The target is a dehydratase-family protein from Streptomyces, and its binding site centres on a helix, the loop that follows it and a strand.

Target sequence: MGQVLGTSADHRIDQERVDAFARVTGDDQWIHVDPGRARAAGGTIVHGHLLLSLIPVMSTEAFTVTDAVRTVNHRLDGVRFRAPVPTGEGVRGRFRLTGARPRVRDWYELVLGVEIELLDGPVVCRAVQTYLCALRT

Starting binder, a nanobody: QVKLQESGGGLVQPGGSLRLSCASSVPVTEMVKMGWYRQAPGKQRELVAGILRNGSTNYADSVKGRFTISRDDAKNTVFLQMNSLTTEDTAVYYCNAGRFWGGVQLQYWGQGTQVTVSS

Numbering is sequential along each chain, not by an antibody scheme. All structures and outcomes here are computed, and only experiments could confirm them.

At the target helix, binder V32 rests against V57 and T60, binder L52 against E61, and binder F100 against P56 and V57. Binder K33 and Y37 hydrogen-bond to T64 in the target loop. CDR3 runs along the target strand, where binder Q105 and Q107 form main-chain hydrogen bonds with T71 and V69, respectively. Each step mutates the best design so far and is compared with it.

In step 1, the L52P change seems to hurt predicted binding. This CDR2 leucine lies against target E61, whereas the proline variant cannot be placed reliably on the target. Proline shortens the side chain and constrains the backbone, either of which could disturb that contact. The starting design is kept.

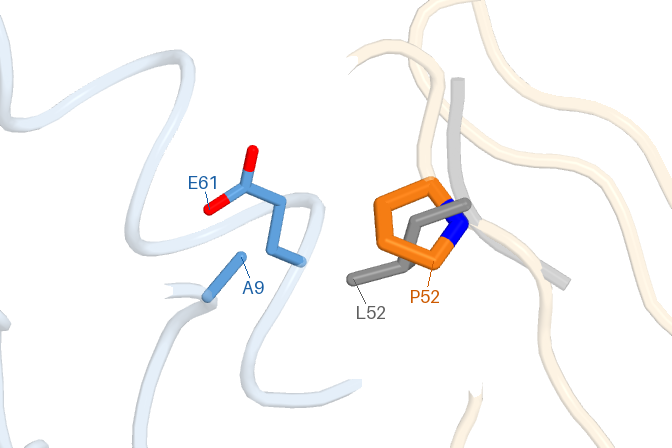
L52P near target A9 and E61, with the old side chain in gray, the new one in orange and target residues in blue. Each close-up shows one of several predicted models, with close polar atoms joined by dashes; the text follows the consensus of the predictions, so the two can differ.

In step 2, Q107K is predicted to make the binder bind far worse. The glutamine hydrogen-bonds to the backbone of target V65 and A68; with lysine, no dependable complex emerges. A charged amine may be a poor substitute for a neutral amide against this loop.

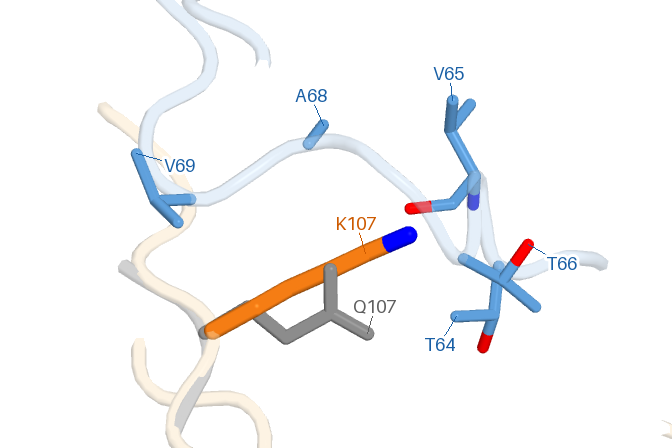
Q107K, overlaid on the earlier design's pose, with target T64, V65, T66, A68 and V69.

In the model for step 3, F100L appears to leave the binder better at binding the target. Leucine keeps the CDR3 phenylalanine's contacts with target P56 and V57, and binder Q105 gains a hydrogen bond to target S59. The smaller hydrophobic side chain may let CDR3 settle more comfortably against the helix. F100L is carried forward.

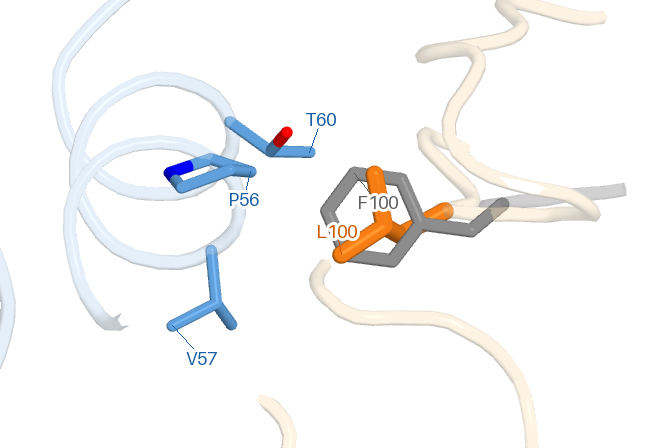
F100L beside target P56, V57 and T60.

With R53G and G98N introduced in step 4, predicted affinity falls sharply. Beforehand, R53 in CDR2 has no persistent target contact, and G98 in CDR3 only grazes target T60. The variant has no well-defined binding position. Asparagine might crowd the space that glycine leaves open, but the effects of the two mutations cannot be separated.

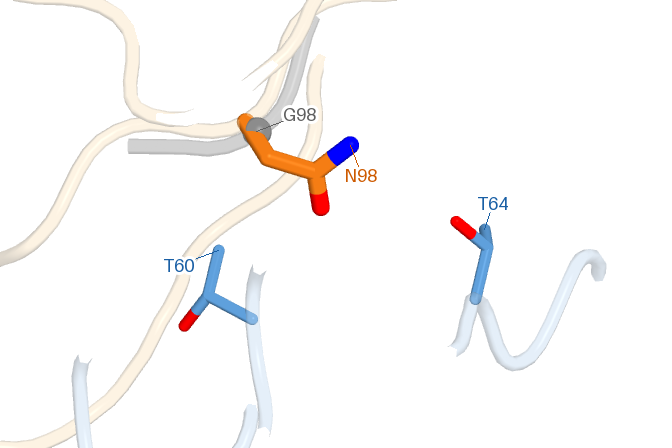
G98N, overlaid on the earlier design's pose, with target T60 and T64.

In step 5, the Q105F change seems to hurt predicted binding badly. The glutamine hydrogen-bonds to target S59, T60 and Y131 and lies against T60 and T71. The variant's placement is uncertain, but a phenyl ring cannot reproduce those bonds to hydroxyl-bearing residues, which plausibly explains the loss.

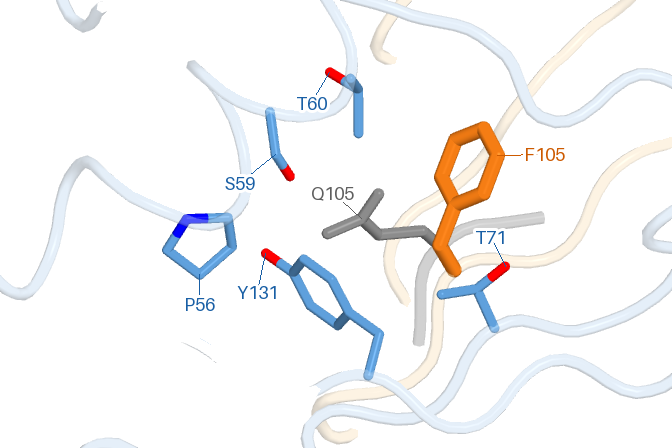
Q105F among target P56, S59, T60, T71 and Y131.

In step 6, N96R and Q105R together are predicted to make the binder bind far worse. N96 in CDR3 only brushes target T64, while binder Q105 holds the polar network just described. No reliable complex is obtained with the arginines. Their length and charge may not fit here, although neither mutation can be blamed individually.

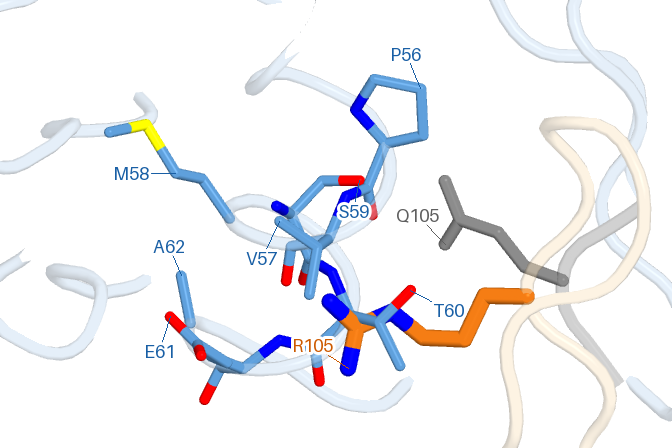
Q105R, overlaid on the earlier design's pose, along the target stretch from P56 to A62.

In the model for step 7, L106W appears to leave the binder no better or worse at binding. Both side chains lie against target R70. Elsewhere, binder Q107 gains contact with target T64, while binder K33 loses its packing against target T60. The position evidently has room for a larger ring, but the mutation is not kept.

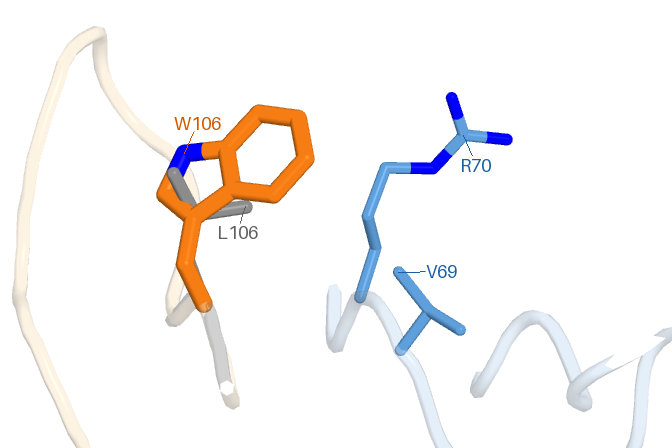
L106W beside target V69 and R70.

With L52R introduced in step 8, computed affinity drops steeply. In the best design so far, the leucine touches target A9 and E61. Arginine could in principle pair with the glutamate, yet the variant finds no convincing binding position. Together with the proline result, this suggests that the shape and nonpolar surface of leucine matter here.

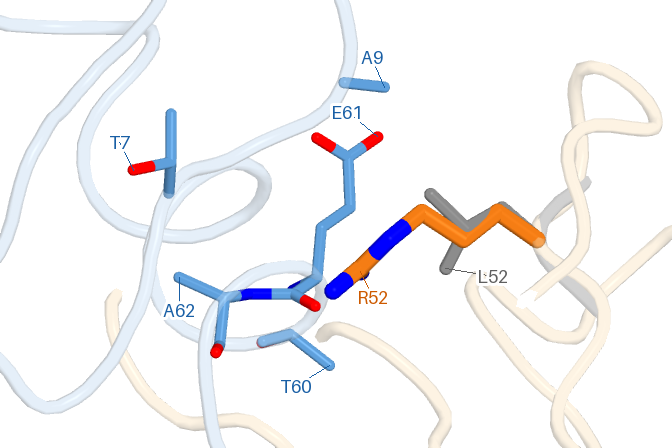
L52R, overlaid on the earlier design's pose, with target T7, A9, T60, E61 and A62.

In step 9, the R53I change seems to do serious harm to predicted binding. The arginine has no lasting contact with the target, and the isoleucine variant cannot be positioned with confidence. The contacts do not explain this result, although it echoes step 4, which also removes this arginine.

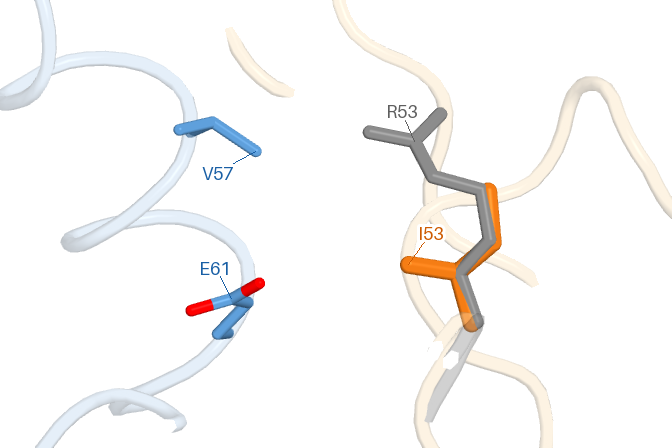
R53I, overlaid on the earlier design's pose, with target V57 and E61.

In step 10, Q107W is predicted to make the binder bind better. Tryptophan gives up the glutamine's hydrogen bonds to target V65 and A68 but keeps the main-chain bond to V69. It nestles against target T60, F63, T64, V65, A68 and R70, hydrogen-bonds to T71, and bonds to R136 through its own backbone. Binder Q105 trades its bond to target Y131 for one to T71, and binder K33 gains contact with target E61. The broad indole ring probably fills the space between helix and strand well enough to outweigh some packing lost at binder V104 and Q105. Q107W joins F100L in the best design so far.

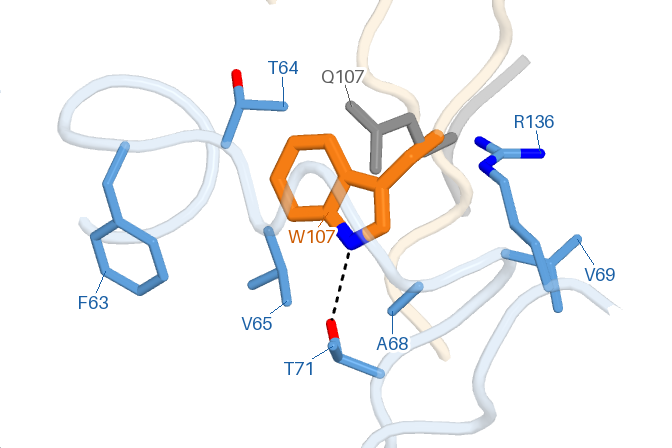
Q107W among target F63, T64, V65, A68, V69, T71 and R136.

In the model for step 11, V104E appears to leave binding about where it was. Glutamate retains the CDR3 valine's contact with target V72 and adds a salt bridge to target R70, while binder W107 loses its hydrogen bond to target T71. That loss, or the cost of stripping water from the charges, may cancel the gain. Valine stays.

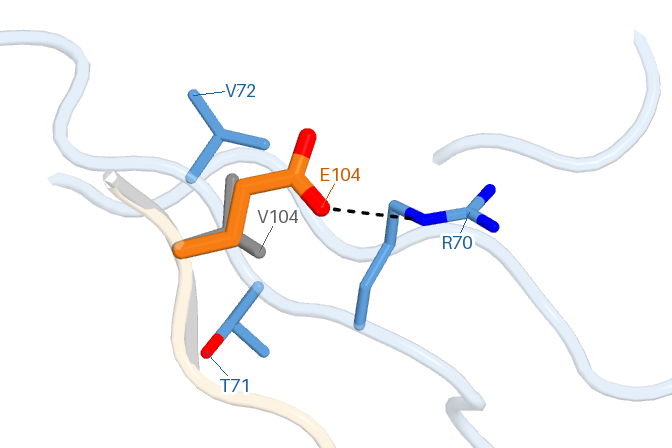
V104E beside target R70, T71 and V72.

With V104E and W107Q introduced in step 12, predicted affinity falls. The salt bridge to target R70 forms again, and glutamine recovers its bonds to the backbone of target V65 and A68, but the tryptophan's extensive packing disappears. Binder R45 also comes near the similarly charged target R136. Since V104E alone is neutral, removing the tryptophan is the likely cause.

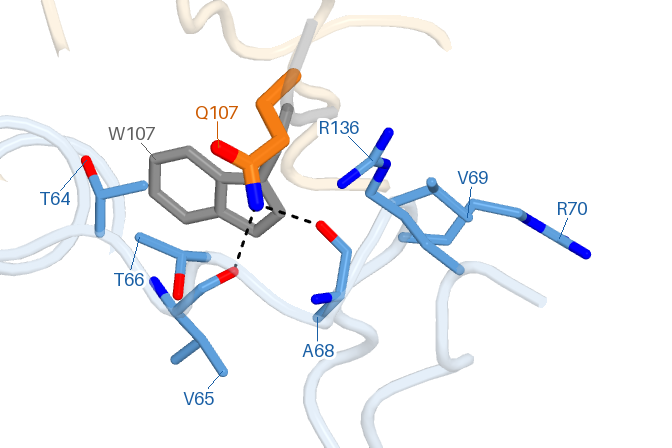
W107Q with target T64, V65, T66, A68, V69, R70 and R136.

In step 13, the W107M change seems to hurt predicted binding severely. Methionine preserves the main-chain bond to target V69 but packs only against T64 and V69, and the tryptophan's bonds to T71 and R136 are gone. Hydrophobicity alone appears insufficient: a slim, flexible chain offers neither the breadth of indole nor the hydrogen bonding of glutamine.

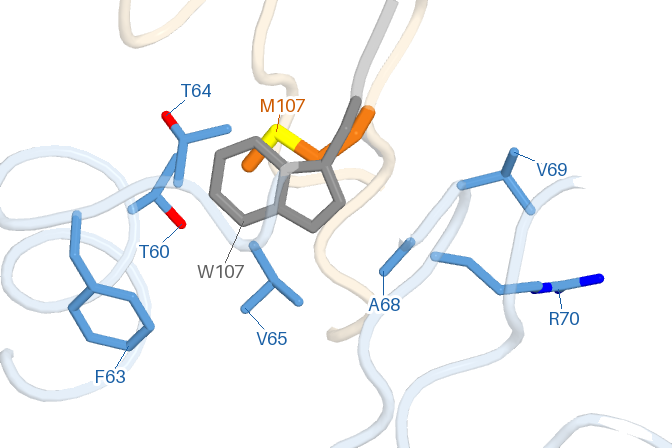
W107M among target T60, F63, T64, V65, A68, V69 and R70.

In step 14, N54S is predicted to make no real difference to binding. This CDR2 asparagine only skims target A9, and serine makes no consistent contact, though binder W107 picks up packing against target V69. Exchanging small polar residues at the rim of the interface apparently matters little, and N54 is retained.

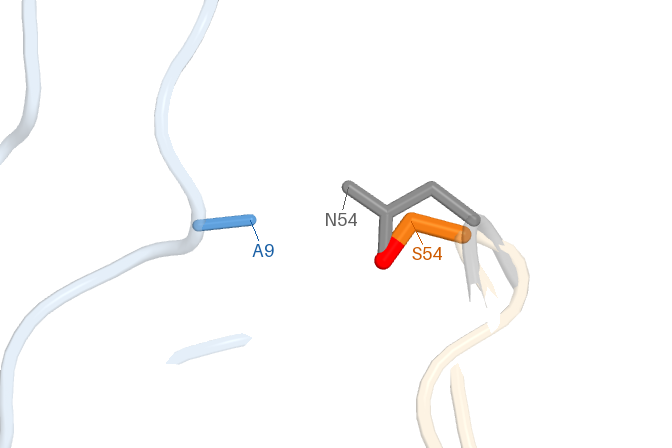
N54S near target A9.

In the model for step 15, Y108K appears to leave the binder far worse at binding. The CDR3 tyrosine has only a marginal contact with target R136, and the lysine variant has no trustworthy placement. Lysine may repel that arginine, or the ring may support the shape of CDR3; so slight a contact cannot settle the question.

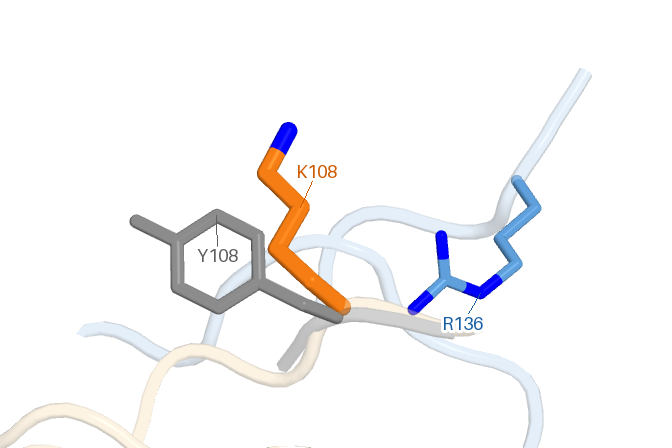
Y108K, overlaid on the earlier design's pose, near target R136.

With S56D and L106W introduced in step 16, predicted affinity rises. In CDR2, aspartate just reaches target A9, where serine had no stable contact. Tryptophan lies against target R70 as leucine did, and binder V104 now touches R70 too. L106W was neutral before W107 was present, and S56D is not tested alone, so the gain may come from either or both. Both are carried forward.

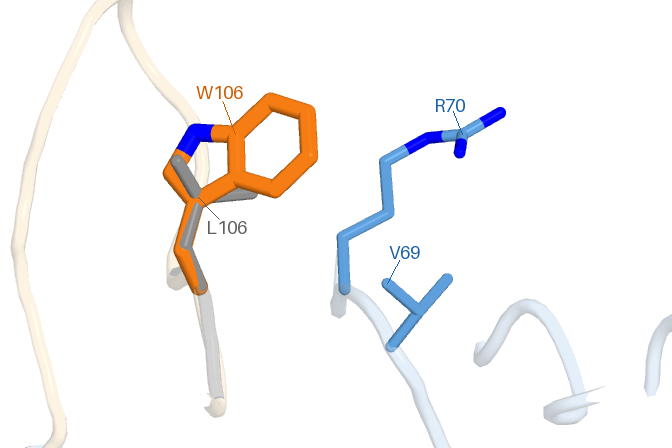
L106W with target V69 and R70.

In step 17, the V104E and W107Q changes, now made on this updated design, seem to hurt predicted binding greatly. Glutamate again forms a salt bridge with target R70. Glutamine contacts only target V69, without regaining its bonds to V65 and A68. As in step 12, the charge pair apparently cannot make up for the missing tryptophan.

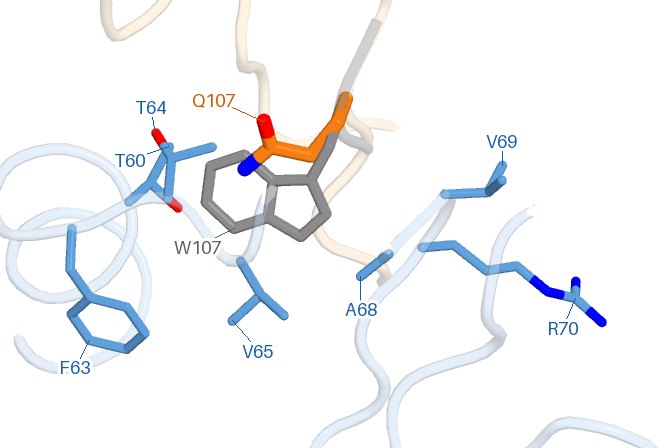
W107Q among target T60, F63, T64, V65, A68, V69 and R70.

In step 18, V32N is predicted to make the binder bind worse. The CDR1 valine sits against target T60 and E61, whereas asparagine touches only T60. A polar amide that gains no hydrogen bond to the target is probably a poor exchange for that nonpolar packing, and valine stays.

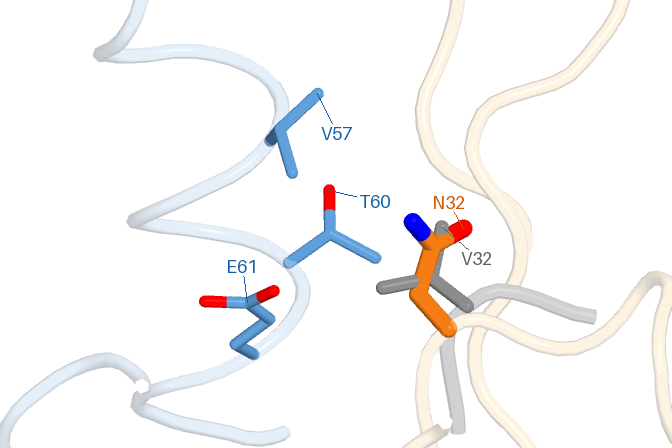
V32N beside target V57, T60 and E61.

The best design overall carries S56D, F100L, L106W and Q107W. It is predicted to bind far better than the starting nanobody, and its interface is modelled with confidence.

Final sequence: QVKLQESGGGLVQPGGSLRLSCASSVPVTEMVKMGWYRQAPGKQRELVAGILRNGDTNYADSVKGRFTISRDDAKNTVFLQMNSLTTEDTAVYYCNAGRLWGGVQWWYWGQGTQVTVSS

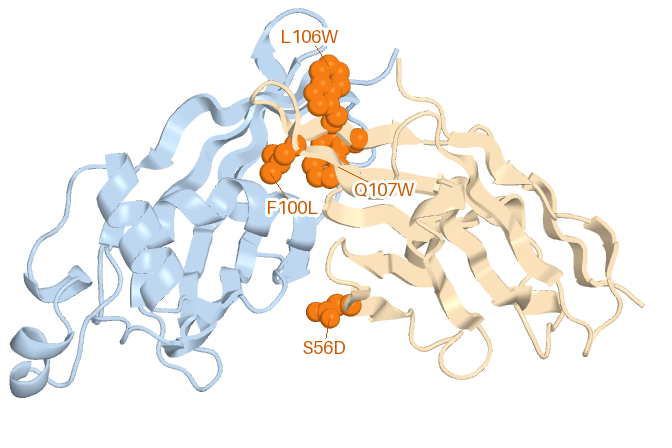
The final complex, with the target in pale blue, the binder in pale orange and side chains that differ from the start as orange spheres.

For this target, the predictions favor a CDR3 that pairs its backbone with target V69 and T71 through binder positions 107 and 105. At 107, tryptophan does best among the residues tried, spreading across helix, loop and strand. At 105, glutamine supplies a neutral amide for target S59, T60 and T71. Against the target helix, aliphatic side chains are favored at binder V32, L52 and L100. Binder K33 and Y37 bond to target T64, and binder W109 touches target T66 and R136, though none of these is varied.

Binder positions 54, 104 and 106 are more tolerant, and D56 with W106 is favored as a pair, while a salt bridge from 104 to target R70 brings no net predicted gain. The predictions argue against proline or arginine at 52, asparagine at 32, phenylalanine at 105, and lysine or methionine at 107. They also favor keeping binder R53 and Y108, whose replacements are costly even though these residues make little or no direct contact with the target.